# Minibinder mutations against a Streptococcus LytTR family regulator

The target is a LytTR family transcriptional regulator from Streptococcus.

Target sequence: MKWRFEQDLDQEELLITLSKQAYDQEVAALVAYLETFGQLDKLAIKVDDRIILLAQADVILVEVVADRLVVEPTSQRFELKDRLYRFKERLNVADFVQISRQTIININHLKSLEASFSGNLLAHLSKGLKTSVSRRYVKNLERTLGI

Starting binder: EEEEEEEKAIRAAELLVEAFEKGKAKKLVMVFKTKKGKIHIFNVTSPSEAEEILKKLRENIKDITMLVVRIKRRGKIVAEVRFPFKRRRRQ

Co-folded model of the target and the binder:
């Protein structure tokens, strides 16, 4: 198998062209691999006996509740056994920011921030969700938002 | 005067929205802070949303103390404008 990279300033998306005499098992296997590779923005989470694939863009927040991790997407809420710091390593650092010891939000789902009585901020998210931004994390959040 | 600065801010936002609508960026983010300190964040990926956000900016410009508009492609900032507004005193 031969390959090369060619820069094309007009091509914003990665384009892969497979050239061979016939569509055989080698081509089919590579296509299957490429379909898996193209899901880099997906999260595979284990919920009971199921594997759920979530687009990271659809995840609104991730939070520790008791000893479980709650993942709140635009769809159905999920609970799983994992540590927040380990789960965070799987998240896109450009889109997800930790706002307290126990909560990470997707800034693309952040709608507003306002002061609360405790000196924390109240964050309003998609689906009408609300969460508190701890004072320690406010400057980091503001920095990530570019404000 | 405040009105002149407001018109500059609106025009700059309109230029960035136009660039976004013409496909020069994949994402537009608008952030404005009100006089009461509430921060509104608008994450936009479609032209219809961008026009709606411009309407909200025009309707609320008198109440805004800070405006940031940025457009992004592949996570990289293509263009950004930032306007602090000083509302307590005349220029």
């Amino acid at each position: 198998m031969k390959w090369r990279f060619e820069q094309d300033l007009d091509q914003e998306e990665l384009l892969i062209t497979l050239s061979k005499q016939a569509y055989d098992q080698e081509v089919a296997a590579l296509v299957a691999y490429l379909e898996t590779f193209g899901q880099l923005d997906k999260l595979a989470i284990k919920v009971d006996d199921r594997i759920i694939l979530l687009a990271q863009a659809d995840v609104i927040l991730v939070e520790v509740v008791a000893d479980r991790l709650v993942v709140e997407p635009t769809s159905q809420r999920f609970e799983l056994k994992d540590r927040l710091y380990r789960f965070k390593e799987r998240l896109n650092v450009a889109d997800f920011v930790q706002i307290s010891r126990q909560t990470i939000i997707n800034i693309n789902h952040l709608k507003s921030l306002e002061a609360s009585f405790s000196g924390n901020l109240l964050a309003h998210l998609s689906k009408g969700l609300k969460t508190s931004v701890s004072r320690r994390y406010v400057k980091n959040l503001e920095r990530t938002l570019g404000i | 005067e405040e009105e002149e600065e407001e018109e500059k801010a609106i025009r700059a936002a309109e230029l960035l929205v136009e660039a976004f609508e013409k496909g020069k960026a994949k994402k537009l983010v608008m952030v404005f802070k009100t006089k009461k300190g509430k921060i509104h964040i608008f994450n936009v990926t479609s032209p219809s949303e961008a026009e709606e956000i411009l309407k909200k900016l025009r309707e609320n410009i008198k109440d805004i103390t800070m405006l940031v508009v940025r457009i992004k492609r592949r996570g990289k900032i293509v263009a950004e404008v930032r306007f602090p507004f000083k509302r307590r005193r005349r220029q």

None of these binders has been made or tested, so all structures and binding effects are computed predictions.

## Strand 2 and its neighbours

The K38I+I41L+R82A candidate is predicted to bind the target far worse than its parent, the starting design. Binder Ile38 still touches target Glu114 but lacks lysine's salt bridge, and Ala82 cannot make arginine's hydrogen bond to the backbone of target Gly146. Binder Leu41 keeps the old contacts and adds target Leu145. The polar losses may outweigh that gain, and the parent stays.

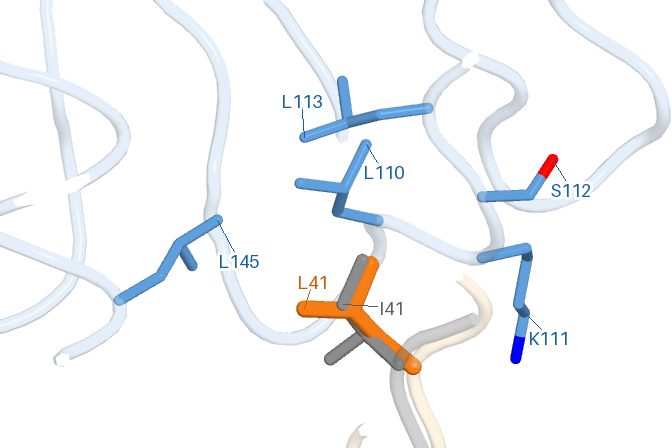
I41L beside target Leu110, Lys111 and Leu145, with the old side chain gray, the new one orange and target residues blue. Here and below, any dashes link polar atoms that lie close in one sampled model; a bond that most other predictions lack is treated as absent in the text.

Put simply, K38R+I41V+R70F is expected to make the binder stick much less tightly. Binder Arg38 leaves target Glu114 for Ser112, while Val41 rests on target Leu110 and Leu145. Binder Phe70 only grazes target Leu145, whose backbone the arginine hydrogen-bonded, and Met66 loses target Ile147. No single mutation can be blamed, and none is kept.

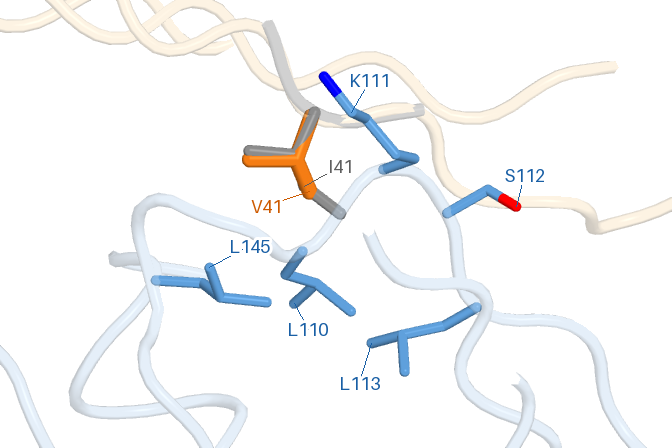
I41V beside target Leu110, Lys111 and Leu145.

Following K38M, predicted binding is about as strong as before. Binder Met38 gives up the salt bridge but still lies against target Glu114, suggesting that a long side chain can serve here without a charge. The parent is unchanged.

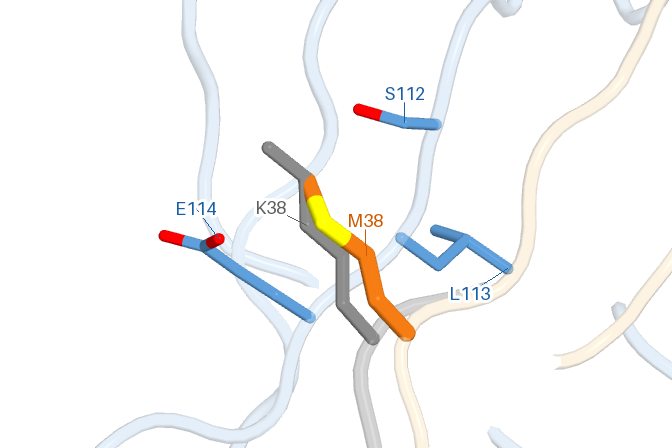
K38M near target Ser112, Leu113 and Glu114.

## The strand pairing and its polar flanks

With I39M+I41Y+R73M, engagement with the target likely fades sharply, and no reliable bound arrangement emerges. In the parent, binder Ile39 and Ile41 pair backbone to backbone with target Leu113 and Lys111, and Arg73 forms a salt bridge with target Glu12. A bulky tyrosine might crowd the pairing, but that is conjecture. The candidate is dropped.

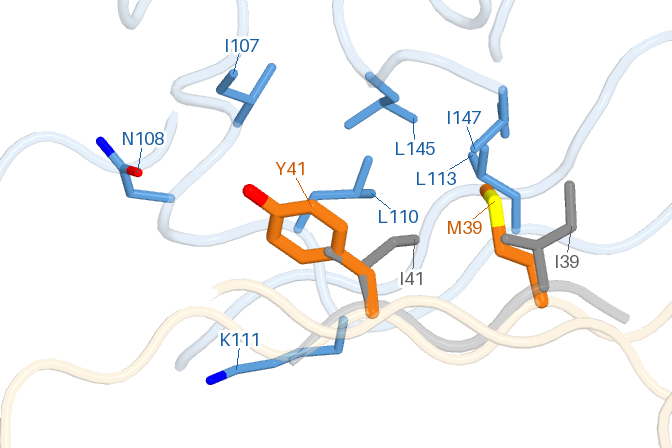
I41Y and I39M laid onto the parent's pose, near target Leu110, Lys111, Leu113 and Ile147.

The K38E+N43G+R74L candidate binds far worse in the model and is set aside. Binder Glu38 puts a negative charge beside target Glu114, and Gly43 loses asparagine's hydrogen bond to the backbone of target Ile107 and its contact with Asn108. Both plausibly hurt. Binder Leu74 gives up only a faint touch on target Glu12, and a new contact between binder His40 and target Ser112 does not compensate.

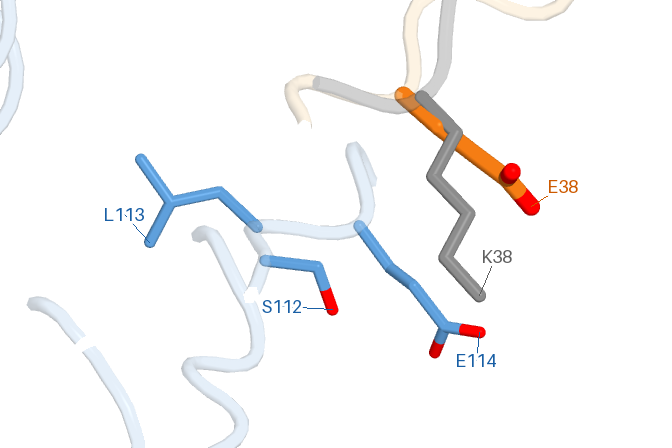
K38E near target Ser112, Leu113 and Glu114.

I39L should leave the binder sticking about as tightly as before. Binder Leu39 keeps the backbone bond to target Leu113 and the packing against Leu113 and Ile147, so this greasy patch seems to accept either isomer. The parent retains isoleucine.

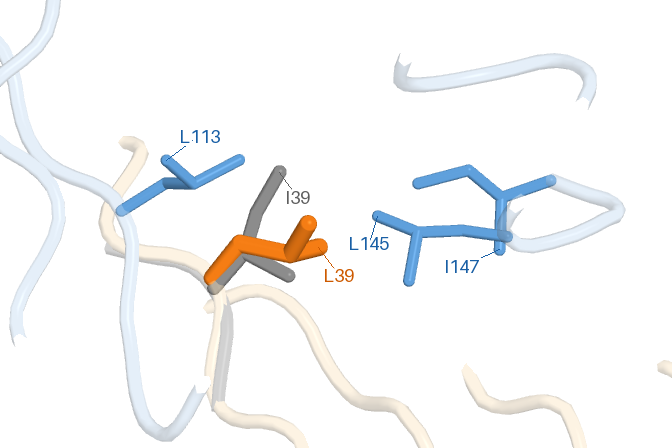
I39L against target Leu113, Leu145 and Ile147.

Following K38V+H40E+R73K, the binder is predicted to bind more weakly. Binder Val38 touches target Glu114 without a salt bridge, and Glu40, like histidine, only brushes target Lys111 and Ser112. Binder Lys73 keeps its charge but loses target Glu12, perhaps because lysine has less reach than arginine. These mutations are not kept.

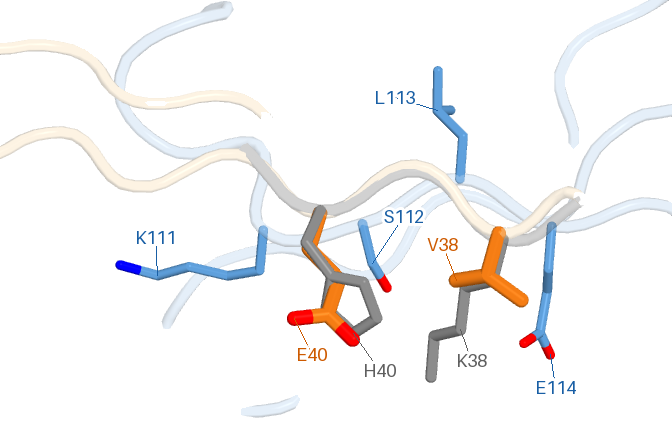
K38V and H40E along target Lys111 to Glu114.

The G37I+K38E+I39Q candidate's engagement likely falls steeply, and its position on the target is uncertain. Binder Gly37 originally just skims target Leu113. Glutamate at binder position 38 could repel target Glu114, while glutamine at 39 would bring a polar group to target Leu113 and Ile147. The parent stands.

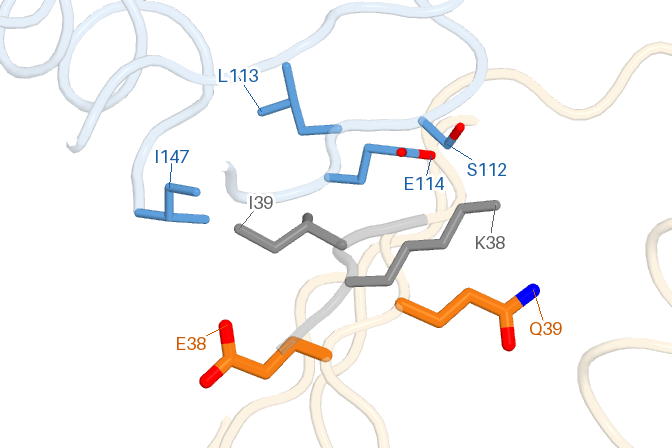
I39Q and K38E near target Leu113, Glu114 and Ile147.

The N43D+R70W+R74L candidate is computed to bind far worse, with no dependable docking, and is discarded. Binder Asp43 lacks the amide hydrogens that asparagine can offer to the backbone of target Ile107. Tryptophan also replaces the binder arginine that bonds to the backbone of target Leu145. Either change could matter more than losing binder Arg74's marginal contact.

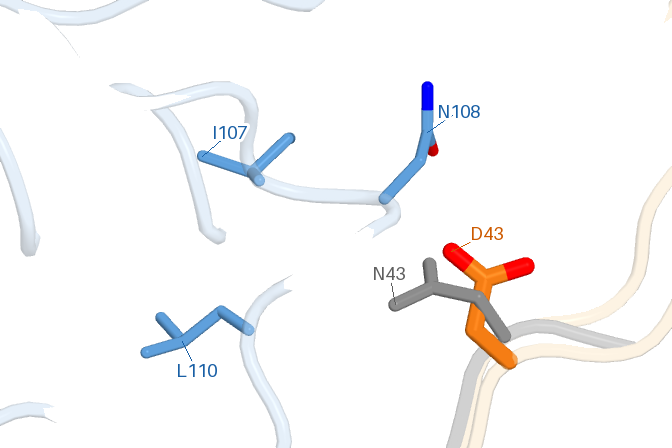
N43D near target Ile107, Asn108 and Leu110.

I41E+R73Q+R74A is predicted to loosen the binder's grip greatly, leaving its placement unresolved. Binder Glu41 would press a charge against hydrophobic target Leu110, and the other mutations remove both binder arginines near target Glu12. These explanations remain tentative, and the parent stays.

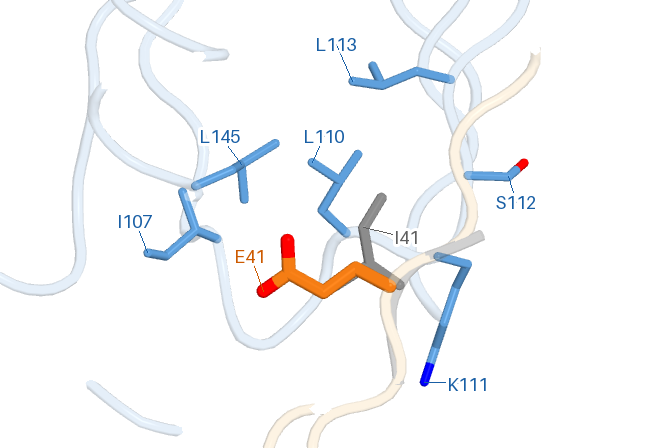
I41E laid onto the parent's pose, near target Leu110, Lys111 and Leu145.

Following I41V alone, the modelled binder binds more strongly. Binder Val41 keeps the backbone bond to target Lys111 and packs against Leu110 and Leu145, where isoleucine lay against Leu110, Lys111 and Ser112. The smaller, strand-favoring side chain may seat better between the leucines, although binder Arg70 loses its bond to the backbone of target Leu145. The poor prediction for K38R+I41V+R70F therefore probably stems from the accompanying mutations. I41V becomes the parent.

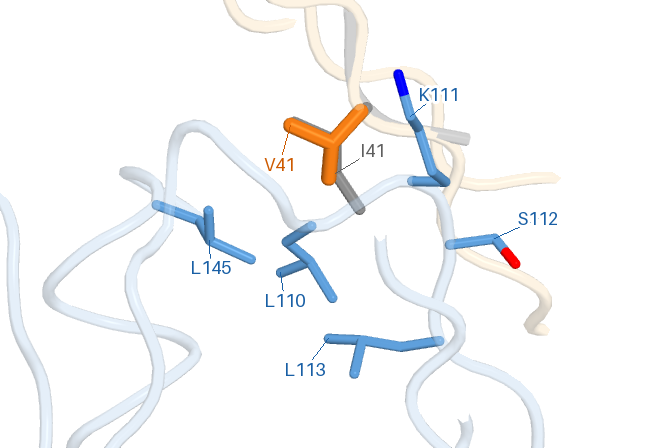
I41V near target Leu110, Lys111, Ser112 and Leu145.

## Helix 2, strands 3 and 4, and the N-terminus

With K56S, engagement likely remains steady. Binder position 56 lies in helix 2, where neither lysine nor serine makes lasting contact with the target. The mutation is not carried forward.

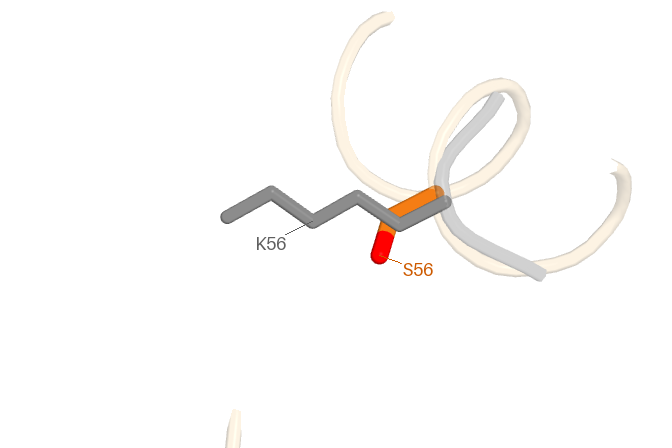
K56S, with no target residue near enough to show.

The M66K+V68W+R82K candidate is expected to bind far worse. Binder Lys66 still touches target Ile147, Trp68 spreads from target Gly146 onto Leu145, and Lys82 loses arginine's bond to the Gly146 backbone. The parent's hydrogen bonds from binder Asn43 and Arg70 to the backbones of target Leu110 and Thr144, respectively, also vanish. The large ring may displace the binder, though its effect is not isolated. The parent holds.

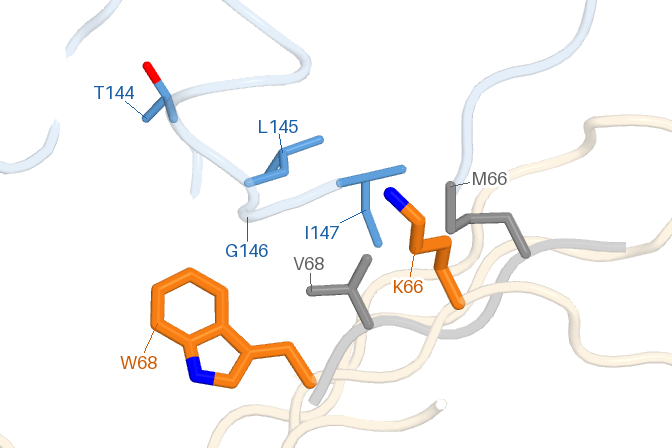
V68W and M66K beside target Thr144 to Ile147.

E1S leaves the predicted grip essentially unchanged. The binder's first residue has no stable target contact as either glutamate or serine, so the parent keeps Glu1.

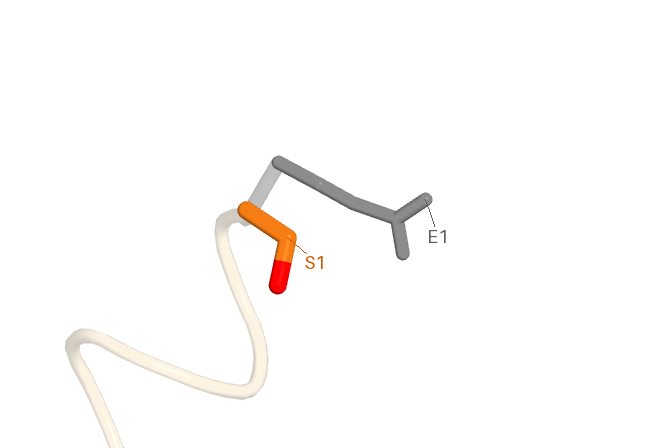
E1S, with no target residue within drawing range.

## Around target Glu114 and Asn108

Following K38Q, computed binding is much weaker. Binder Gln38 loses the salt bridge and only skims target Leu113 and Glu114. Binder Asn43 loses its bond to target Leu110, Val68 leaves target Gly146, and Arg70 switches from target Thr144 back to Leu145. Since methionine was tolerated, albeit in the earlier parent, lost packing and a shifted interface may explain more than lost charge. Lysine stays.

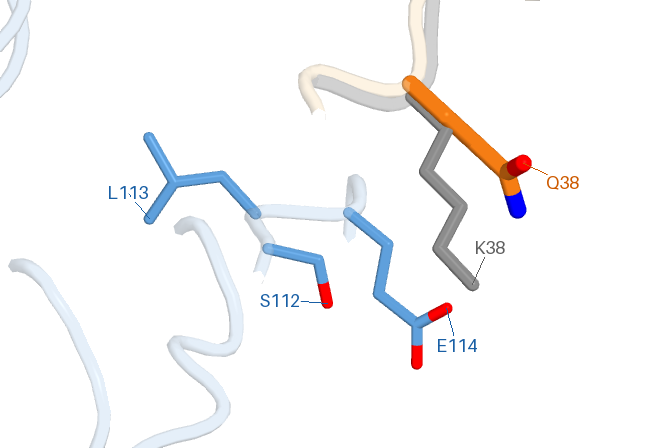
K38Q near target Ser112, Leu113 and Glu114.

With K27P+N43P+V68A, engagement likely collapses, and no trustworthy complex is obtained. In the parent, binder Lys27 hydrogen-bonds to target Asn108, Asn43 to the backbones of target Ile107, Asn108 and Leu110, and Val68 rests on target Gly146. Proline cannot donate those bonds and tends to distort strands, while alanine offers less packing. The candidate is dropped.

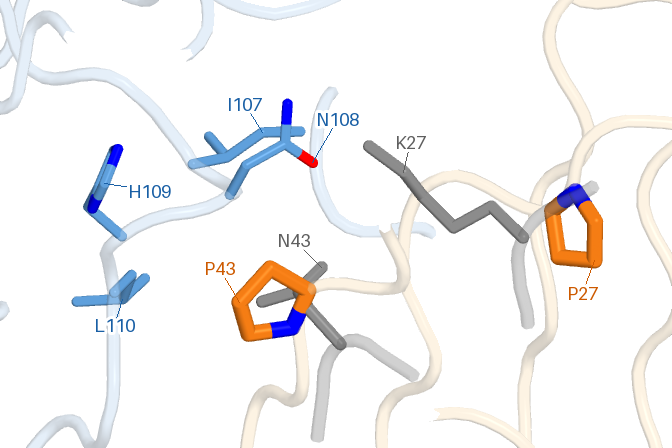
N43P and K27P near target Ile107 to Leu110.

The V29R+M66V+R87Y candidate is predicted to bind better. Binder Arg29 reaches the target where valine did not, packing on Ile107 and hydrogen-bonding to Asn108, which binder Lys27 releases. Binder Val66 keeps target Ile147, and position 87 still makes no steady contact. Binder Val31 gains target Leu145, and Val41 adds packing on target Lys111. Arg29 is a plausible contributor, but no candidate separates the mutations, and all are carried forward.

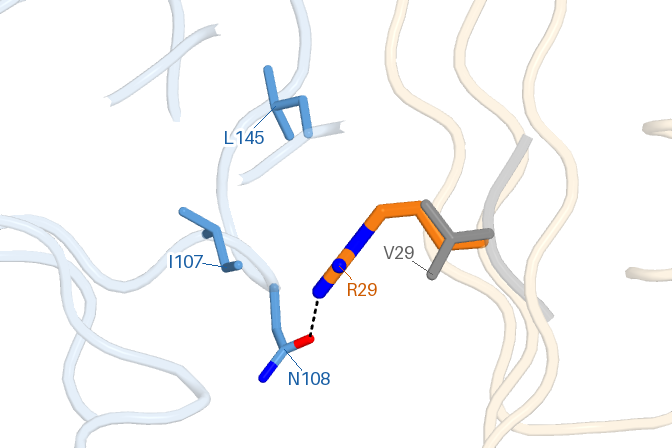
V29R beside target Ile107, Asn108 and Leu145.

## The assembled interface

The best design overall is V29R+I41V+M66V+R87Y. It is predicted to bind better than the starting design, with a confidently modelled interface.

Final binder: EEEEEEEKAIRAAELLVEAFEKGKAKKLRMVFKTKKGKIHVFNVTSPSEAEEILKKLRENIKDITVLVVRIKRRGKIVAEVRFPFKYRRRQ

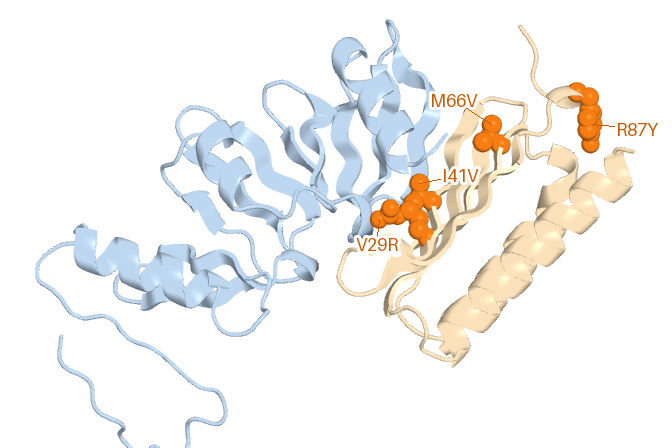
The final complex, with the target pale blue, the binder pale orange and the mutated side chains as orange spheres.

## What the target wants

The predictions favor a binder strand whose positions 39 and 41 pair with the backbones of target Leu113 and Lys111. Isoleucine or leucine suits 39, and valine is preferred to isoleucine at 41. Binder valines at 31, 66 and 68 cover target Leu145 to Ile147.

Around that core, the favored design supplies hydrogen-bond donors. Binder Asn43 meets the backbones of target Ile107, Asn108 and Leu110, Arg29 meets target Asn108, and Arg70 and Arg82 meet the backbones of target Thr144 and Gly146. Binder Lys27 and Lys38 form salt bridges with target Asp95 and Glu114, although methionine at 38 was tolerated in the starting design.

The clearest substitution to avoid is glutamine at binder position 38. On the weaker evidence of combined mutations, the predictions also disfavor acidic residues at 38, 41 or 43, bulky aromatics at 41, 68 or 70, prolines in the contacting strands, and replacing Asn43 or Arg82.